# Reading an antibody interface on a UPF0033 protein

A tryptophan lay in the middle of the site, on a helix that also carried two aspartates, near a glycine-rich loop. The target was a UPF0033 domain-containing protein from Actinomycetes, and the binder was an antibody Fv. Every structure and outcome here was computed, and experiments might tell a different story.

The target sequence: MTPAAMIPAAVCDGGALDCGGGLLIAIRRALSGIAVGEILEIRSQAPSVAIDLPAWCDLAGHPLEQVGRSESTASYFVRRGR

The starting antibody: VH: DVQLVESGGGLVQPGGSLRLSCTVSGITFSYYLTTWVRQAPGKGLEYIGYISSLGYTRYADSVKGRFTISKDTSKNTVYLQMNSLRAEDTAVYYCARTDSESLSLYLWGQGTLVTVSS VL: DIQMTQSPSTLSASVGDRVTITCQSSQNVFNNNYLSWYQQKPGKAPKLLIYWASSLQSGVPSRFSGSGSGTEFTLTISSLQPDDFATYYCAGGLSIFIYTFGQGTKLEIK

This is the structural model for those sequences.
Amino acid sequence: MTPAAMIPAAVCDGGALDCGGGLLIAIRRALSGIAVGEILEIRSQAPSVAIDLPAWCDLAGHPLEQVGRSESTASYFVRRGR
Amino acid sequence: DVQLVESGGGLVQPGGSLRLSCTVSGITFSYYLTTWVRQAPGKGLEYIGYISSLGYTRYADSVKGRFTISKDTSKNTVYLQMNSLRAEDTAVYYCARTDSESLSLYLWGQGTLVTVSS
Amino acid sequence: DIQMTQSPSTLSASVGDRVTITCQSSQNVFNNNYLSWYQQKPGKAPKLLIYWASSLQSGVPSRFSGSGSGTEFTLTISSLQPDDFATYYCAGGLSIFIYTFGQGTKLEIK
């Protein structure tokens, strides 16, 4: 049912912060704290993250593997690629 | 070492279409984001949109629905398809590349001129 | 959306002068510092000078510097050189990878 590959090694809860409100800095810090190949779960209530994060992940070399939604919160599962 | 070269500009009538190319030369890899920016004669710079290496795109409101950015990875080329062209689309069109450190337009091509005129 | 206003529109200066160009945004830019400065000479593409408000791009002379946060930003050239006569643009946005450019500041020889 649930893929085992999506178990996160860390969670970054941004709340209502968007990438410009400090979330991107927090994401970069959290990624440096997990191993290459591990998953960071980013939780966000900011709609702009759905637009900004995929392009940033692509540019930074950290694949965005899965997106989940629950009411007002989105979860982004990002694999540290390097 | 890395260069961007735009091509495909020219004269086109209002309502017409034109496809621009942005070709990358030199050795580059994987993690890139290419942005189109235009500059009308004697005017300032205007953001058009971008495409990431995996194909995520975004467009300025002024061109949304008329312009499409795409890529052909095998040719190291990004395209700007411009449809329903108007006189106000007359400009030099630049492609530019963003890196993960600056998140800014650190590398630019030399531009290609598009003239929309009867 | 966000608007970027540069001052002055035209600036006349002599070699050796210290010059300052300002950029004001209608809203706080991304991270309060997502603002870049570009130099453009006639017939040429823009060239990145400063990113994240104050970081100097590789290969750019140290006489260029940037400062500011939020809605107000400054580009300074500490001692103007002949190669610096050009048009300067600020650019920033409310999100990464989206840019609004200022209208430009033309720096002319006096």

HC and LC mark the antibody's heavy and light chains, each numbered sequentially. Every mutant was compared with the parent sequence, meaning the best design at that point.

## 1. LC Phe30→Gln

We began in CDR-L1, where Phe30 rested against target Cys19, Gly20 and Leu24. Judged against the parent sequence, glutamine conferred no real change in predicted binding. It hydrogen-bonded to the backbone of Cys19 and Gly20, perhaps offsetting the lost packing, and was not kept.

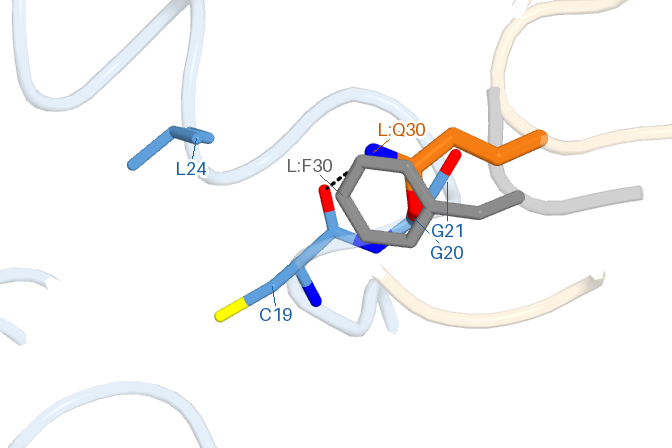
LC Phe30→Gln, with the old side chain gray, the new one orange, and target Cys19, Gly20, Gly21 and Leu24 blue. Here and below, any dashes link polar atoms that lie close in one sampled model; some don't hold up in repeat predictions, and the text doesn't count them.

## 2. LC Ser95→Met

Ser95, in CDR-L3, only grazed target Asp52. With methionine, predicted binding diminished. The mutant had no reliable pose and was dropped; a long, greasy side chain probably made a poor neighbor for a carboxylate.

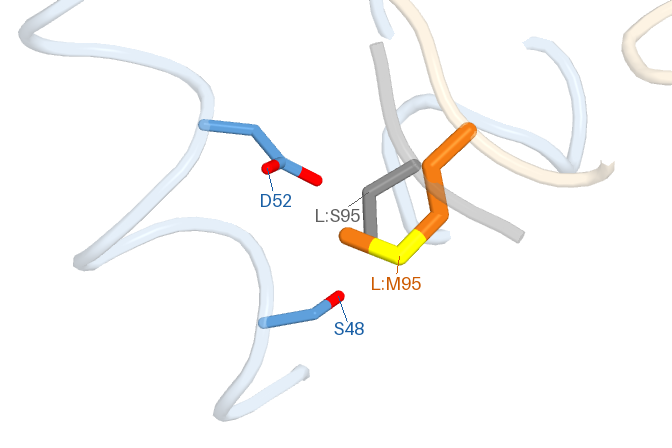
LC Ser95→Met beside target Ser48 and Asp52.

## 3. LC Phe30→Ser

Next, serine replaced the ring lying on target Cys19, Gly20 and Leu24. This substitution was predicted to preserve affinity, and the parent sequence stood. Serine touched only Gly20, suggesting that the ring had contributed little.

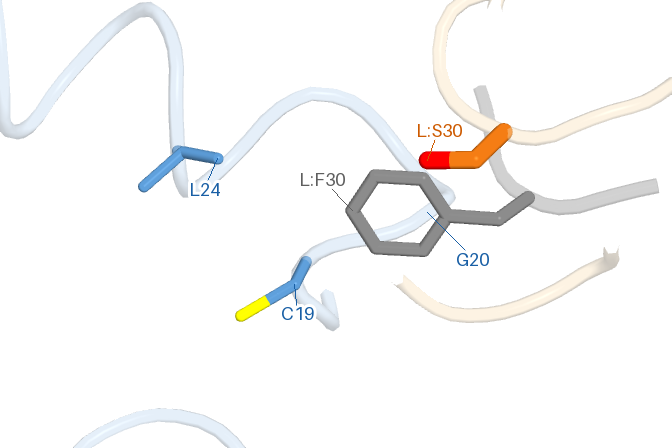
LC Phe30→Ser with target Cys19, Gly20 and Leu24.

## 4. LC Phe30→His

What about a polar ring against those same three residues? Histidine conferred about the same modelled binding and was not adopted. Like glutamine, it hydrogen-bonded to the backbone of target Cys19 and Gly20, while a few contacts came and went elsewhere. The position appeared tolerant.

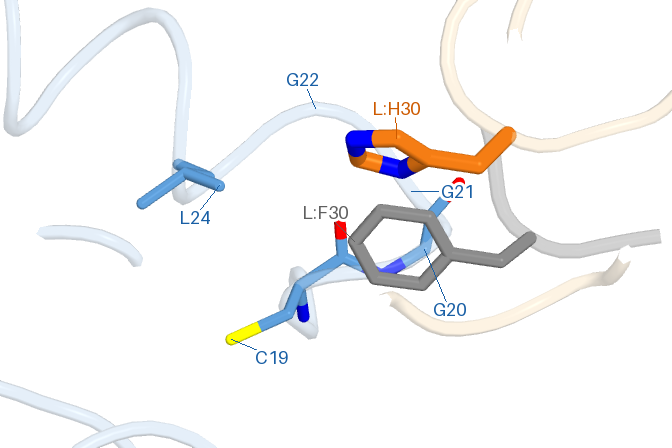
LC Phe30→His near target Cys19, Gly20, Gly21, Gly22 and Leu24.

## 5. LC Phe97→Asp

Phe97, in CDR-L3, covered target Ala55, Trp56 and Leu59. In the aspartate mutant, predicted binding weakened, and phenylalanine stayed. No convincing pose emerged. The substitution presumably stripped the cover from a hydrophobic patch and offered it a charge that would be costly to bury.

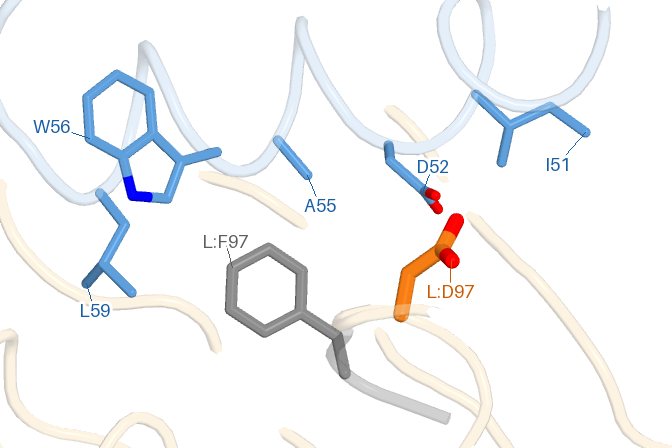
LC Phe97→Asp laid onto the earlier design's pose, with target Ile51, Asp52, Ala55, Trp56 and Leu59.

## 6. LC Asn32→Leu

Asn32, in CDR-L1, had no consistent contact with the target. Leucine was predicted to enhance affinity greatly, and this mutant became the parent sequence.

Leucine made no consistent contact either. Elsewhere, HC Glu101 gained a backbone hydrogen bond to target Arg28, LC Tyr34 met Gly20, and HC Tyr56 met Ala55, while HC Leu103 left Trp56. The loops may have settled differently, but the substituted residue's own contacts did not explain the gain.

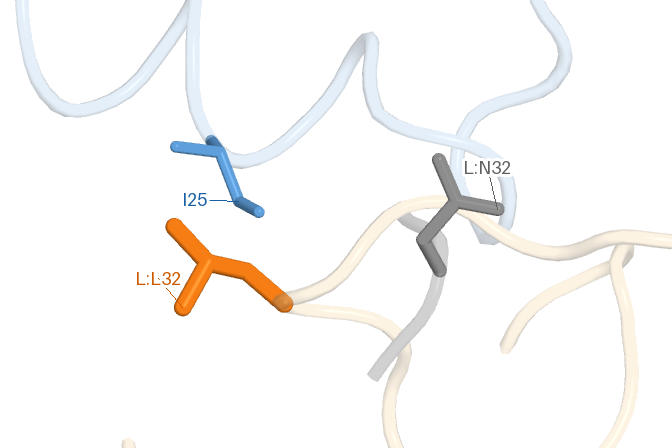
LC Asn32→Leu near target Ile25, with the old binder laid onto the new pose.

## 7. LC Ser95→Asn

In the new parent sequence, Ser95 hydrogen-bonded to target Asp52. Asparagine conferred improved predicted binding and was carried forward.

It kept the hydrogen bond and added packing against target Ile51 and Asp52. The gain came despite the loss of the salt bridge from HC Arg58 to Asp52 and the recent HC Glu101 and LC Tyr34 contacts. A compact amide probably filled the space while still satisfying the carboxylate, as methionine could not.

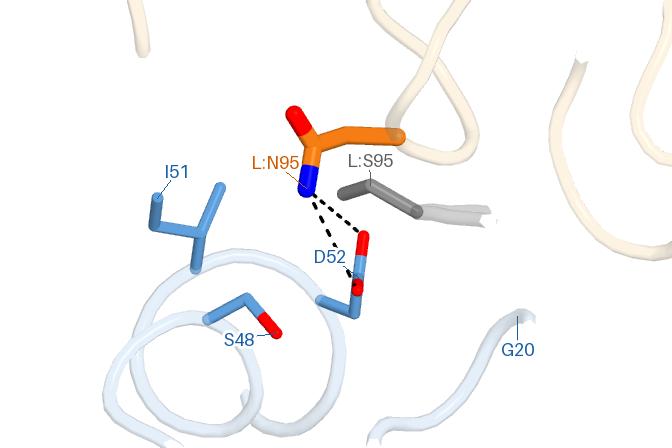
LC Ser95→Asn among target Gly20, Ser48, Ile51 and Asp52.

## 8. HC Asp99→Phe

Turning to CDR-H3, Asp99 just brushed target Leu59. With phenylalanine, predicted binding fell sharply, and the mutant was discarded. The ring found no lasting contact, the pose shifted, and LC Ile96 lost its backbone hydrogen bond to target Asp52. The aspartate may have been supporting the shape of its own loop.

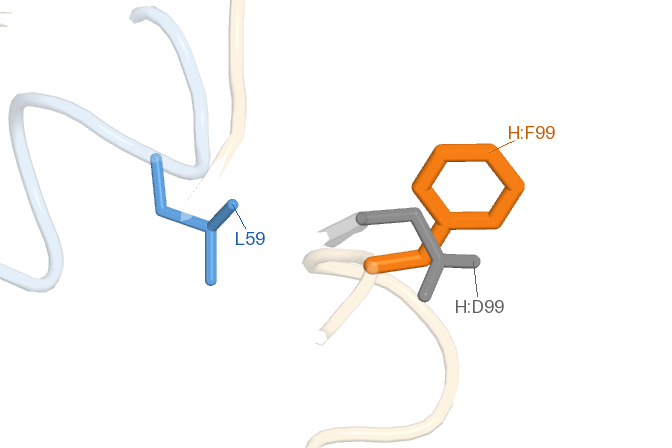
HC Asp99→Phe near target Leu59.

## 9. HC Tyr56→Phe

Tyr56, in CDR-H2, leaned on target Pro54 and Asp58. Removing its hydroxyl was predicted to leave affinity about the same, so tyrosine remained for the next mutant. Phenylalanine touched both residues too, implying that the hydroxyl added little.

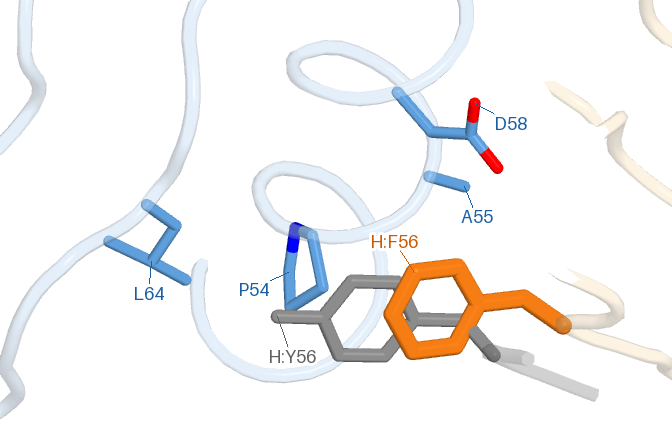
HC Tyr56→Phe with target Pro54, Ala55, Asp58 and Leu64.

## 10. LC Asn31→Leu

Asn31, in CDR-L1, shared a backbone-to-backbone hydrogen bond with target Gly20. Leucine conferred greatly diminished predicted binding and was rejected. No dependable pose was found. Leucine has the same backbone groups, so the asparagine side chain may have mattered for holding the loop in position.

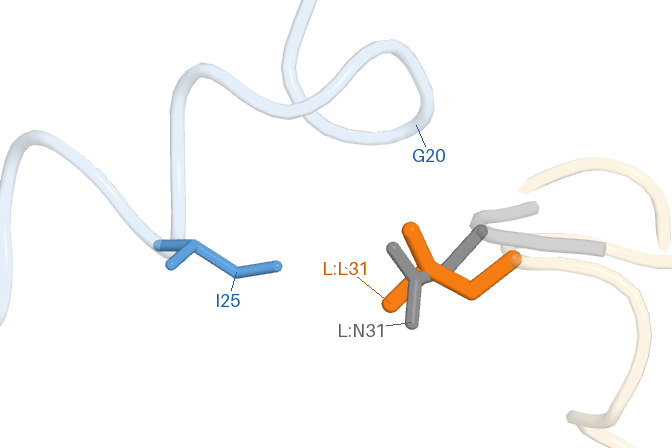
LC Asn31→Leu near target Gly20 and Ile25.

## 11. HC Leu33→Arg

Leu33, in CDR-H1, nestled against target Leu59. In the arginine mutant, modelled binding dropped steeply, and leucine was retained. The pose became uncertain, plausibly because a long, charged side chain could not fit a snug nonpolar contact.

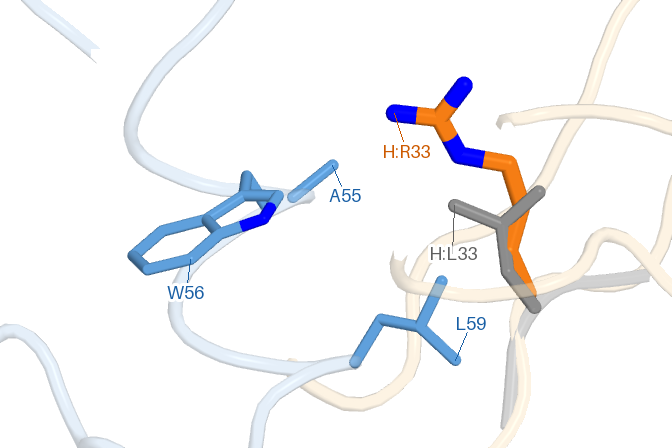
HC Leu33→Arg laid onto the earlier design's pose, with target Ala55, Trp56 and Leu59.

## 12. HC Gly55→Asn

Gly55, in CDR-H2, sat at the fringe of target Asp58. Asparagine was predicted to preserve affinity, and the parent sequence was unchanged. The contact stayed marginal, so the added side chain seemed to have little to engage.

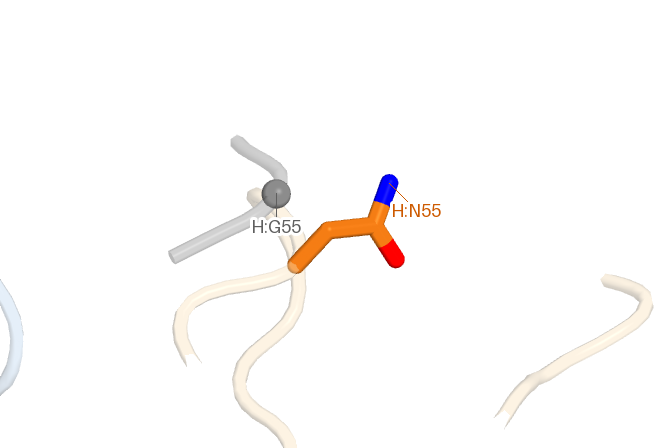
HC Gly55→Asn, with no target residue close enough to be drawn.

## 13. HC Ser53→Leu

Ser53, also in CDR-H2, hydrogen-bonded to target Asp58 through both backbone and side chain. Leucine conferred diminished predicted binding and was set aside. Only the backbone bond survived, so losing the hydroxyl's bond to the carboxylate was the likely cost.

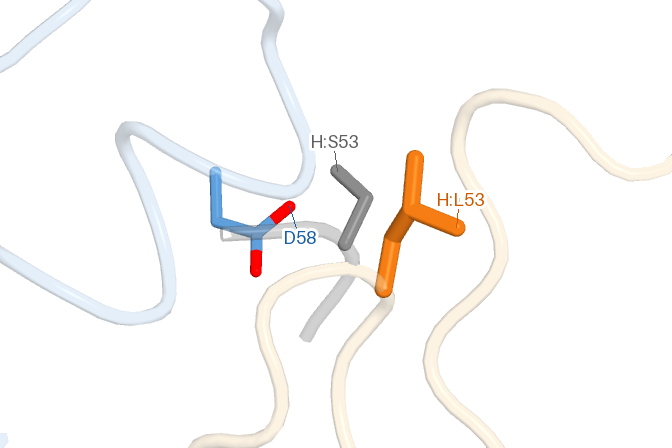
HC Ser53→Leu beside target Asp58.

## 14. HC Leu33→Tyr

We returned to the leucine resting on target Leu59, this time with an aromatic ring. Predicted binding was far weaker, and leucine again stayed. As with arginine, there was no trustworthy pose. Both replacements were larger and more polar than leucine, so crowding offered a shared explanation, though polarity may also have counted.

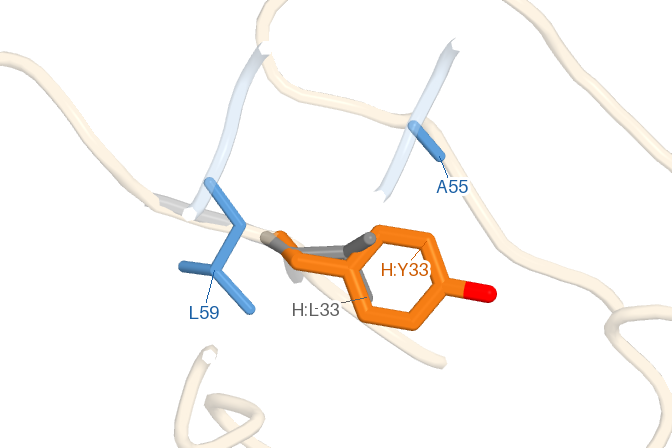
HC Leu33→Tyr laid onto the earlier design's pose, with target Ala55 and Leu59.

## 15. HC Tyr56→Arg

Here arginine replaced the ring lying against target Pro54 and Asp58. It was predicted to enhance affinity, and the substitution was kept.

Arginine packed along target Pro54 and Ala55 and formed a salt bridge with Asp58. HC Glu101 also gained a salt bridge to target Arg28, and LC Tyr34 returned to Gly20. Meanwhile, HC Ser53 and HC Leu54 lost their hydrogen bonds to Asp58. The new charge pairs, absent with either aromatic residue, probably outweighed that loss.

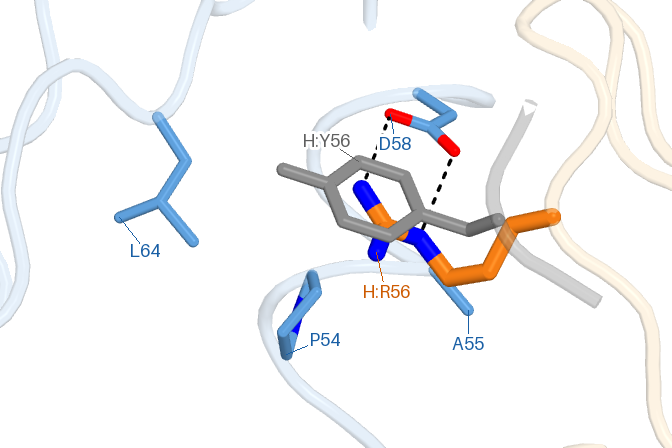
HC Tyr56→Arg with target Pro54, Ala55, Asp58 and Leu64.

## What the target asked of a binder

The best design carried LC Asn32→Leu + LC Ser95→Asn + HC Tyr56→Arg. Its interface was modelled with confidence, and its predicted binding was far better than at the start.

The final antibody: VH: DVQLVESGGGLVQPGGSLRLSCTVSGITFSYYLTTWVRQAPGKGLEYIGYISSLGRTRYADSVKGRFTISKDTSKNTVYLQMNSLRAEDTAVYYCARTDSESLSLYLWGQGTLVTVSS VL: DIQMTQSPSTLSASVGDRVTITCQSSQNVFNLNYLSWYQQKPGKAPKLLIYWASSLQSGVPSRFSGSGSGTEFTLTISSLQPDDFATYYCAGGLNIFIYTFGQGTKLEIK

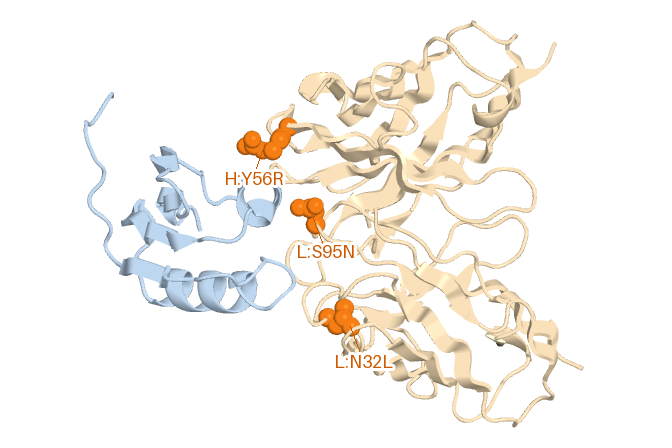
The whole final complex, with the target pale blue, the binder pale orange, and side chains that differ from the start as orange spheres.

The predictions favored nonpolar cover over target Ala55, Trp56 and Leu59, supplied by LC Phe97 and HC Leu33. They disfavored an acid at LC 97 and larger, more polar residues at HC 33.

Around that patch, they favored polar partners for the target's charges. Asp52 took a compact amide at LC 95 and a backbone hydrogen bond from LC Ile96. Asp58 took arginine at HC 56 and a hydrogen bond from HC Ser52, while Arg28 paired with HC Glu101. Greasy replacements beside the aspartates, at LC 95 and HC 53, fared worse.

LC 30 and HC 55 tolerated the substitutions tried, but a contact map alone could not show which positions were free to change. The predictions favored leucine at LC 32 although it had no steady hold on the target, and they favored keeping LC Asn31 and HC Asp99 over hydrophobic replacements, possibly because these residues shaped the loops that met the target.